The binder, an antibody Fv, covered a largely helical, arginine-rich surface on an Xre-family transcriptional regulator from Burkholderiales. All structures and binding effects described here were computed, and would need experiments to confirm them.

Target sequence: MTASTALAFEARHLPHEGVAERFGRTVRRLRQARGWSQELLAARAELNRTYMGEIERASAMPSLQTAAKLAQALEVPLAELIQRCEPQLG

Starting Fv: VH: QVQLVQSGAEVKKPGSSVKVSCKASGGTFSLYILSWVRQAPGQGLEYLGYILPGFDVRNYNEKFKGRVTITADKSTSTAYMELSSLRSEDTAVYYCAREDFDFSDTDEDTHVWGQGTMVTVSS VL: DVVMTQSPLSLPVTLGQPASISCRSSQSLDDSDYDGSLNWFQQRPGQSPRRLIYKDSNLSSGVPDRFSGSGSGTDFTLKISRVEAEDVGVYYCMQNGGSSYTFGQGTKLEIK

Structure prediction before any mutation:
């Protein structure tokens, strides 16, 4: 068995989650730290409640404009939300 | 590596306040979740609250709401826990701990504890 | 708040034998509204706690593979396949859902 072709593939340091997962968890944690329901956050962000649930569970990824509405509703800087979506390096 | 170094032991009288510091080194402080947990002598672990320093968002265990204040100073990478109106049952070791939002399996240092700070409340 | 109940609270074990610690939650950790998971911590004598297991069954980095976590819903188990002298200490389960973290009472593991 030859491994020469397999060596062209880099080792997996293994981001195991994507941007949507990181974004959704960050939004959920911030909402819960404030004691808010998904329905309240959705109302404050002018979003559909079902869509809010999808964002948090990472079954949908919002546009940048929607992310900005969420940051404003949560009263946090958009840049801080986006920073949490970046893969960890290391 | 992330390290958390806490301030030294304190002896306090009932009715006073204590402020424990937790200085972080390594990593990016604004990305932490910093929590505070205490342990009375011979007892189990009890959660006090947490802070998200990058957002300045705080959460407190309702048992301690009104007596505990958690803050952070991003310029010094230091979190603080202040407990007021101290009672003898507040005698405990107070720990800070760093955790992540999702306990990712790819980050070996995502859940790190400080060395603990003994606070003794005696009349 | 979610109440976490451990059993046994004291666990004397012969070196080399398996050990098992149970943790039960007062409400299901599988509910769609629940946003946390079950974690296990070890505290050796005189030391700060360290995480052993996160998200119910994932082994933290640097933890020996003789430790394992399992369970779902309201019932969770930490197992040590072969107890070693370095395993002496107190073990805690913890749930980290939403705005409230809660710990079990702790299980003191001793070599008999």

Residues were numbered sequentially along each chain, without an antibody numbering scheme. The starting Fv, which reached the target through its three heavy-chain CDR loops and CDR-L1, served as the first working design.

Design 1 combined heavy-chain T106Y in CDR-H3 with light-chain Y101Q in CDR-L3. The old residues grazed target His16 and Arg29, respectively. The prediction was essentially no change from the working design. The new tyrosine only brushed target Arg12, and the glutamine found no lasting partner. Elsewhere, heavy-chain Phe103 gained packing against target Arg22 while light-chain Asp35 lost its hydrogen bond to target Gln32, possibly an even trade.

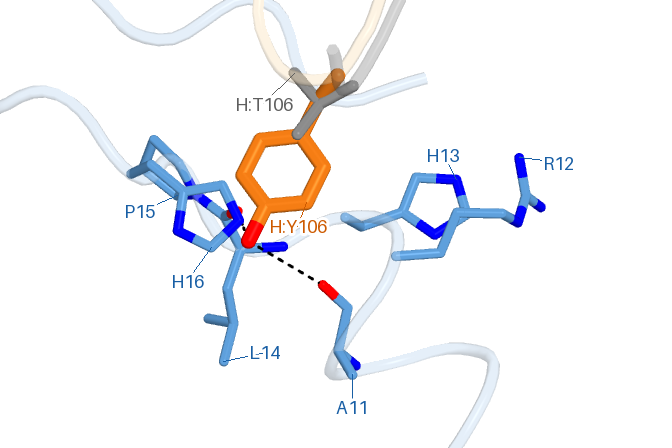
Heavy-chain T106Y near target Arg12 and His16, with the old side chain gray, the new one orange and target residues blue. Each close-up shows one of several predicted models, with close polar atoms joined by dashes; the description keeps to bonds found in a majority of the models.

Design 2 carried heavy-chain S30W/L31D/V57F/D102R. In CDR-H1, Ser30 had made a backbone hydrogen bond to target Arg84, and Leu31 had rested against the same arginine. Val57 in CDR-H2 had contacted target Leu30 and Arg34, and Asp102 in CDR-H3 had formed a salt bridge with target Arg25. Predicted target engagement was greatly reduced, and the set was dropped. No reliable pose emerged. Crowding by the aromatics or repulsion between arginines was plausible, but no single substitution could be blamed.

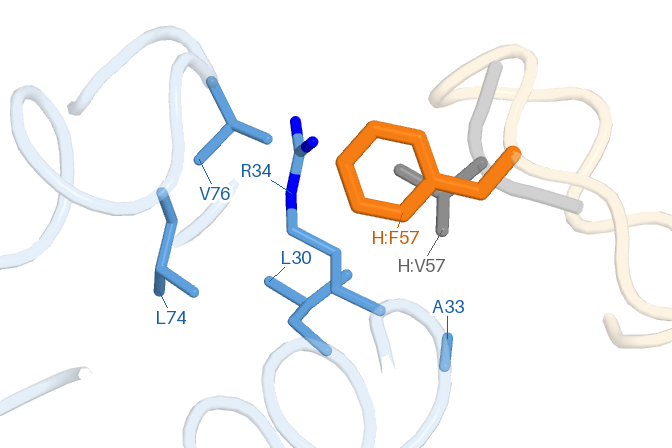
Heavy-chain V57F with target Leu30, Ala33, Arg34 and Val76.

Design 3 paired heavy-chain G54A in CDR-H2 with light-chain L59R in CDR-L2. The glycine had lain just within reach of target Glu80 and Arg84, and the leucine had no regular contact. Once these were introduced, the modelled interaction persisted much as before. The alanine skimmed target Glu80 and the arginine remained unengaged, so apparently neither added useful surface.

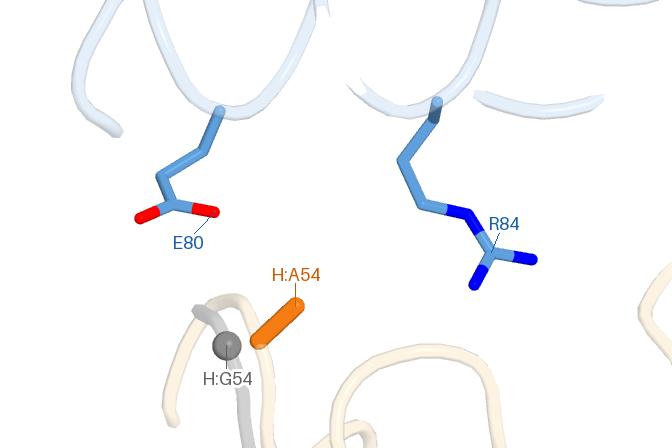
Heavy-chain G54A beside target Glu80 and Arg84.

Design 4 made heavy-chain D105Q/T106Q in CDR-H3, where Asp105 had no stable partner and Thr106 grazed target His16. The pair did not appreciably move predicted binding and was not kept. Gln105 settled against target Arg25, while Gln106 held no contact. The added packing was presumably too minor to matter.

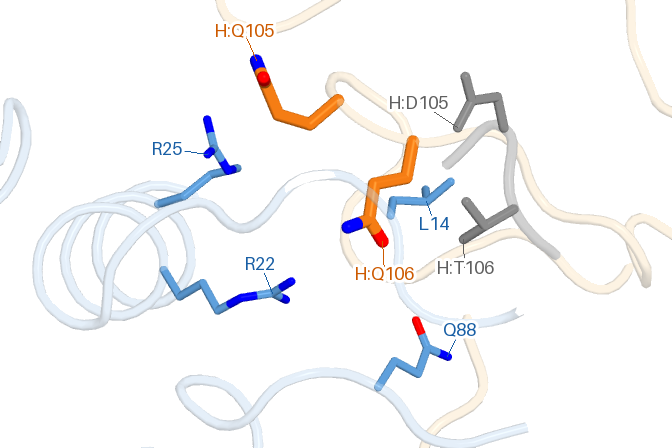
Heavy-chain D105Q/T106Q with target Leu14, Arg22, Arg25 and Gln88, the old binder overlaid on the new pose.

Design 5 joined heavy-chain I33R/F55V/F101R to light-chain D35L. Heavy-chain Phe55 in CDR-H2 had nestled among target Thr26, Leu30, Val76, Glu80, Leu81 and Arg84. Heavy-chain Ile33 had brushed target Arg29, and heavy-chain Phe101 had leaned on target Arg29 and Arg84. Light-chain Asp35 had contacted target Arg28 and hydrogen-bonded to Gln32. Set against the working design, this variant was a far weaker predicted binder. The complex could not be placed with confidence. Shrinking the ring at a hydrophobic patch and adding arginines opposite target arginines were both likely costs.

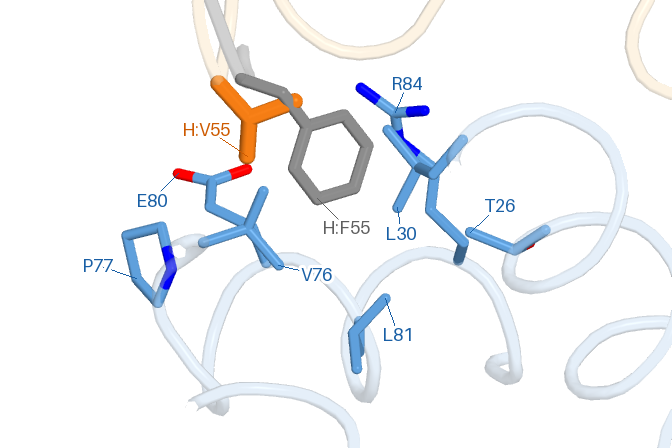
Heavy-chain F55V overlaid on the earlier pose, among target Thr26, Leu30, Val76, Glu80, Leu81 and Arg84.

Design 6 isolated heavy-chain F101Y, at the CDR-H3 ring lying against target Arg29 and Arg84. The computed result was level with the working design, which kept its phenylalanine. Tyrosine retained only the packing on target Arg84, suggesting that a hydroxyl was tolerated here but offered nothing.

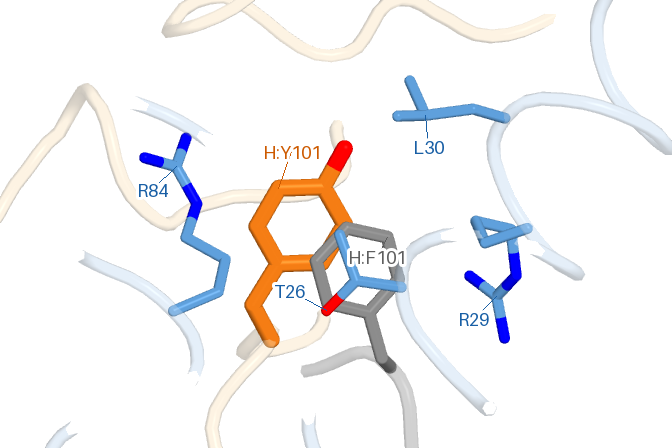
Heavy-chain F101Y with target Thr26, Arg29, Leu30 and Arg84.

Design 7 made heavy-chain L52I/F55Y in CDR-H2. Leu52 had lightly touched target Arg29 and Leu30, while Phe55 occupied the patch around target Leu30, Val76 and Leu81. Modelled engagement fell far below that of the working design. There was no dependable pose to inspect. Burying a hydroxyl among nonpolar side chains could have been costly, although this pair alone could not exclude an effect of the isoleucine.

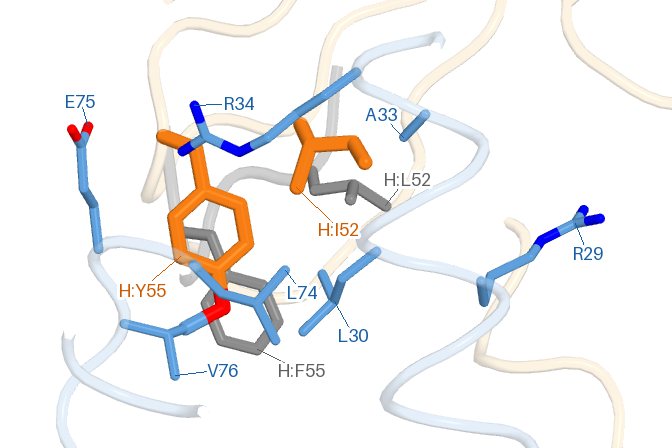
Heavy-chain L52I/F55Y near target Arg29, Leu30, Ala33 and Val76.

Design 8 combined heavy-chain L31D with light-chain S99R. The leucine had rested on target Arg84, and the CDR-L3 serine had no persistent contact. With both introduced, the predicted interaction strengthened, and this became the working design. Heavy-chain Asp31 formed a salt bridge with target Arg84, whereas light-chain Arg99 found no steady partner. Charge pairing was the likelier explanation, though it was not tested alone. The result also suggested that L31D had not by itself undone design 2.

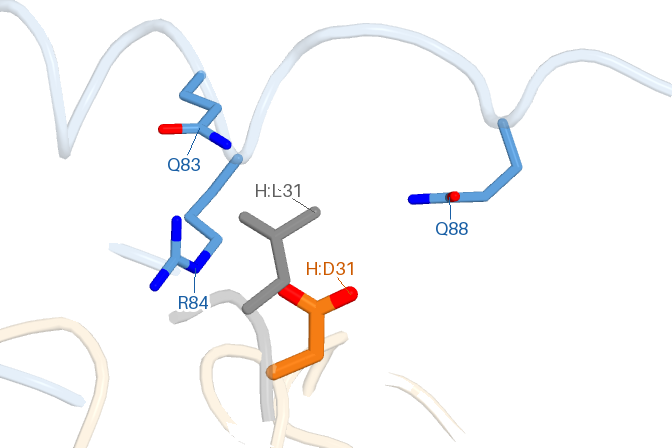
Heavy-chain L31D with target Gln83, Arg84 and Gln88.

Design 9 made heavy-chain V57I, enlarging the CDR-H2 side chain that met target Leu30 and Arg34. It left predicted binding about where it was, and valine stayed. Isoleucine contacted target Ala33 and Arg34, but heavy-chain Phe55 lost target Thr26 and Leu81, and heavy-chain Asn59 lost target Ala33. The extra bulk seemed merely to redistribute the loop's packing.

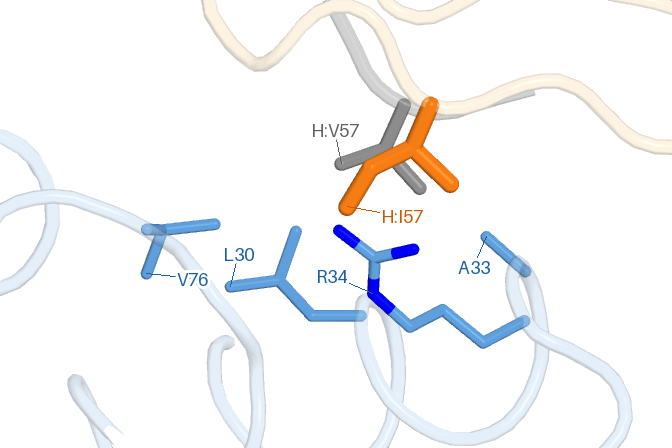
Heavy-chain V57I with target Leu30, Ala33, Arg34 and Val76.

Design 10 made heavy-chain D102L, replacing the CDR-H3 aspartate that paired with target Arg25. The prediction was an improvement on the working design, and the substitution was carried forward. Leucine made a backbone hydrogen bond to target Arg25 and packed against Arg84. Heavy-chain Leu52 and Glu108 picked up target Leu30 and Pro15, respectively, while heavy-chain Phe103 left target Arg29. Arginine has a nonpolar stem as well as a charged tip, and covering it may have been worth more than a salt bridge competing with water.

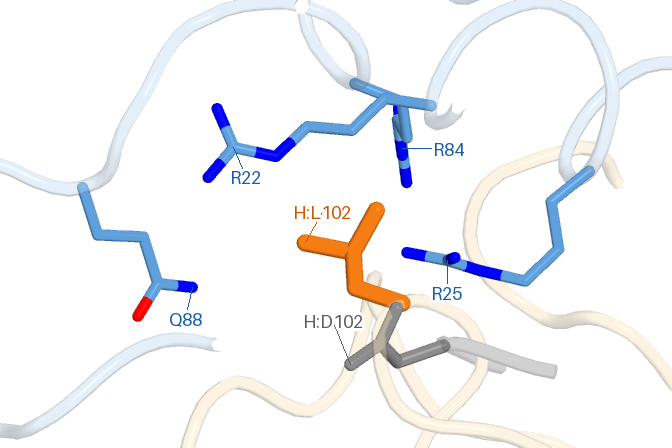
Heavy-chain D102L among target Arg22, Arg25, Arg84 and Gln88.

Design 11 carried heavy-chain G54L/F101N/L102W/E108Q. Gly54 had skirted target Glu80 and Arg84, Phe101 had covered target Thr26 and Arg29, Leu102 had engaged target Arg25 and Arg84, and Glu108 had met target Pro15. The variant was predicted to be a roughly equivalent binder and was not adopted. Its pose shifted. Asn101 had no stable contact, but Trp102 lay against target Arg29 and Leu30, with a backbone hydrogen bond to the former. Heavy-chain Leu54 and Phe103 reached target Arg84, while heavy-chain Ser30 and Tyr50 lost hydrogen bonds. Tryptophan may have stood in for the missing phenylalanine.

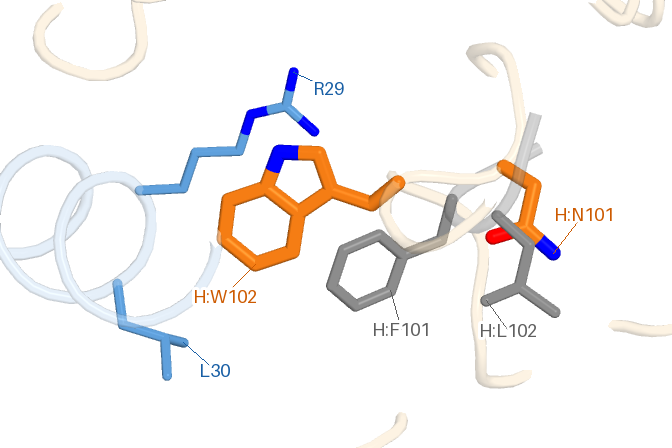
Heavy-chain F101N/L102W with target Arg29 and Leu30, the old binder overlaid on the new pose.

Design 12 made heavy-chain F103P, at a CDR-H3 residue then resting on target Leu14 and Pro15. Computed engagement improved, and proline entered the working design. It made a backbone hydrogen bond to target Arg25, against which heavy-chain Leu102 now packed. Several CDR-H2 contacts were lost, including that of heavy-chain Phe55 with target Leu81. Proline restricts the backbone and may have held CDR-H3 in a shape suited to target Arg25.

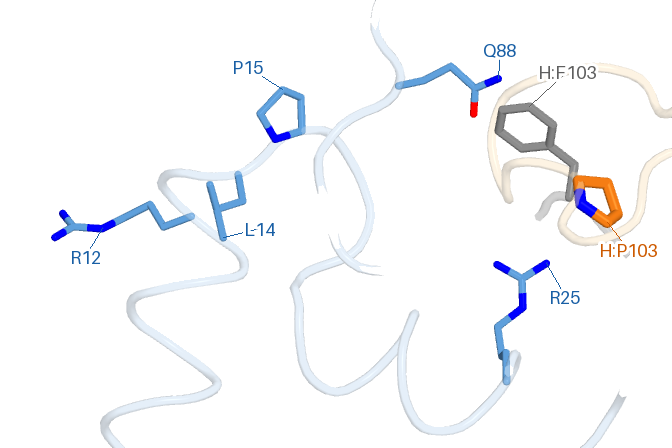
Heavy-chain F103P with target Arg12, Leu14, Pro15 and Arg25.

Design 13 joined heavy-chain L52I/R58T to light-chain S32P/R99G. All had made only glancing contacts: heavy-chain Leu52 with target Leu30 and Ala33, heavy-chain Arg58 with target Ala33, light-chain Ser32 with target Arg28, and light-chain Arg99 with target Gln32 and Gly35. Once the set was introduced, the modelled interaction strengthened, and all four were kept.

Light-chain Gly99 formed a backbone-to-backbone hydrogen bond with target Gln32, while the other new residues stayed peripheral. Light-chain Tyr34 also gained a backbone hydrogen bond to target Gln32, heavy-chain Tyr50 bonded to target Arg29, and heavy-chain Phe55 regained target Leu81. Removing an arginine may have allowed a closer approach to this positive surface, but the credit could not be divided. Since L52I was tolerated here, F55Y became the likelier cause of the loss in design 7.

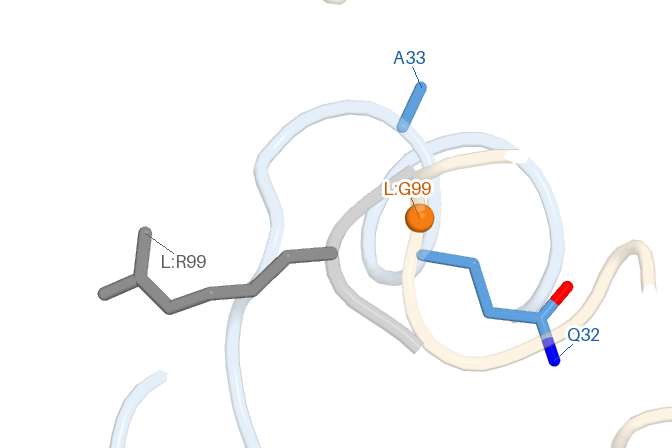
Light-chain R99G with target Gln32 and Ala33, the old binder overlaid on the new pose.

Design 14 combined heavy-chain G54K/L102D/D105Q with light-chain N58F. Heavy-chain Leu102 had packed against target Arg22, Arg25 and Arg84. Heavy-chain Gly54 had grazed target Glu80 and Arg84, heavy-chain Asp105 had grazed target Glu17 and Arg25, and the light-chain asparagine had no regular partner. The set severely impaired predicted binding and was discarded.

Nevertheless, heavy-chain Lys54 and Asp102 formed salt bridges with target Glu80 and Arg25, respectively. The glutamine also met target Arg25, and the phenylalanine stayed unengaged. Heavy-chain Ser30 and Pro103 lost their backbone hydrogen bonds. A cost from restoring Asp102 would agree with design 10, though the contacts did not fully explain so large a fall.

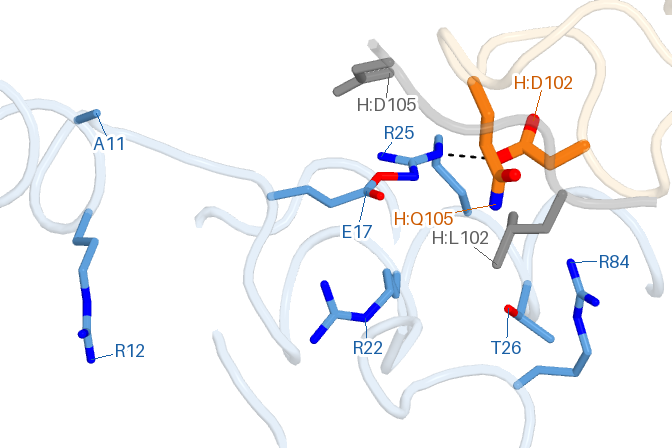
Heavy-chain L102D/D105Q with target Glu17, Arg22, Arg25 and Arg84.

Design 15 made heavy-chain D105P, where the CDR-H3 aspartate lightly touched target Glu17 and Arg25. Set against the working design, it was an about equal binder by prediction and was not retained. Proline packed against target Glu17, apparently too marginal a contact to help.

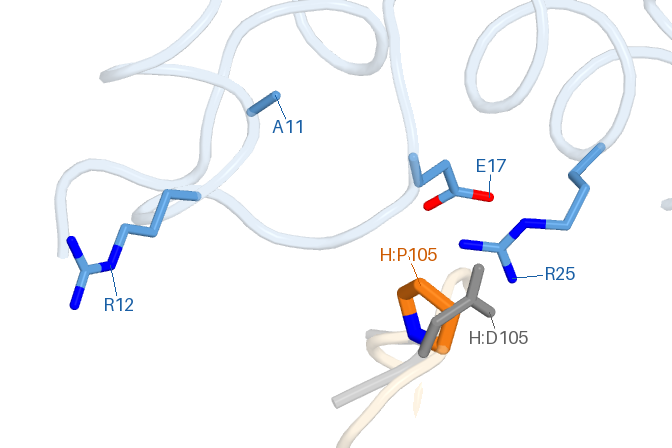
Heavy-chain D105P near target Arg12, Glu17 and Arg25.

Design 13 was the best overall, with far better predicted binding than the start and a confidently modelled interface. It carried heavy-chain L31D/L52I/R58T/D102L/F103P and light-chain S32P/S99G.

Final Fv: VH: QVQLVQSGAEVKKPGSSVKVSCKASGGTFSDYILSWVRQAPGQGLEYLGYIIPGFDVTNYNEKFKGRVTITADKSTSTAYMELSSLRSEDTAVYYCAREDFLPSDTDEDTHVWGQGTMVTVSS VL: DVVMTQSPLSLPVTLGQPASISCRSSQSLDDPDYDGSLNWFQQRPGQSPRRLIYKDSNLSSGVPDRFSGSGSGTDFTLKISRVEAEDVGVYYCMQNGGGSYTFGQGTKLEIK

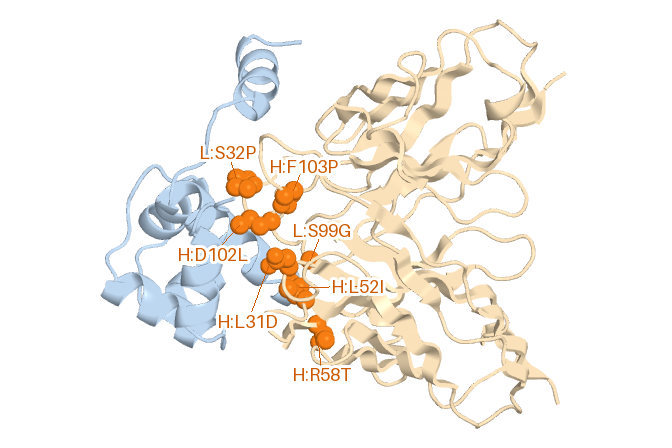
The final complex, with the target pale blue, the binder pale orange and side chains that differ from the start as orange spheres.

The predictions favored phenylalanine at heavy-chain 55, on the hydrophobic patch of target Leu30, Val76 and Leu81. Against the neighboring arginines they favored a largely nonpolar stretch of CDR-H3: an aromatic ring at heavy-chain 101, leucine at 102 and proline at 103. Aspartate at heavy-chain 31 and glycine at light-chain 99 also belonged to improved designs, although neither was isolated. Polar contacts completed the final model, with heavy-chain Tyr50 and light-chain Tyr101 hydrogen-bonding to target Arg29, light-chain Asp33 and Asp35 pairing with target Arg49 and Arg28, and backbone hydrogen bonds holding target Arg25, Gln32 and Arg84.

The predictions disfavored combinations that shrank or hydroxylated heavy-chain Phe55, put arginine at heavy-chain 101 or 102, or returned aspartate to 102. On this positively charged surface, an extra salt bridge did not reliably improve predicted binding, and preserving nonpolar packing and backbone hydrogen bonds appeared the safer course.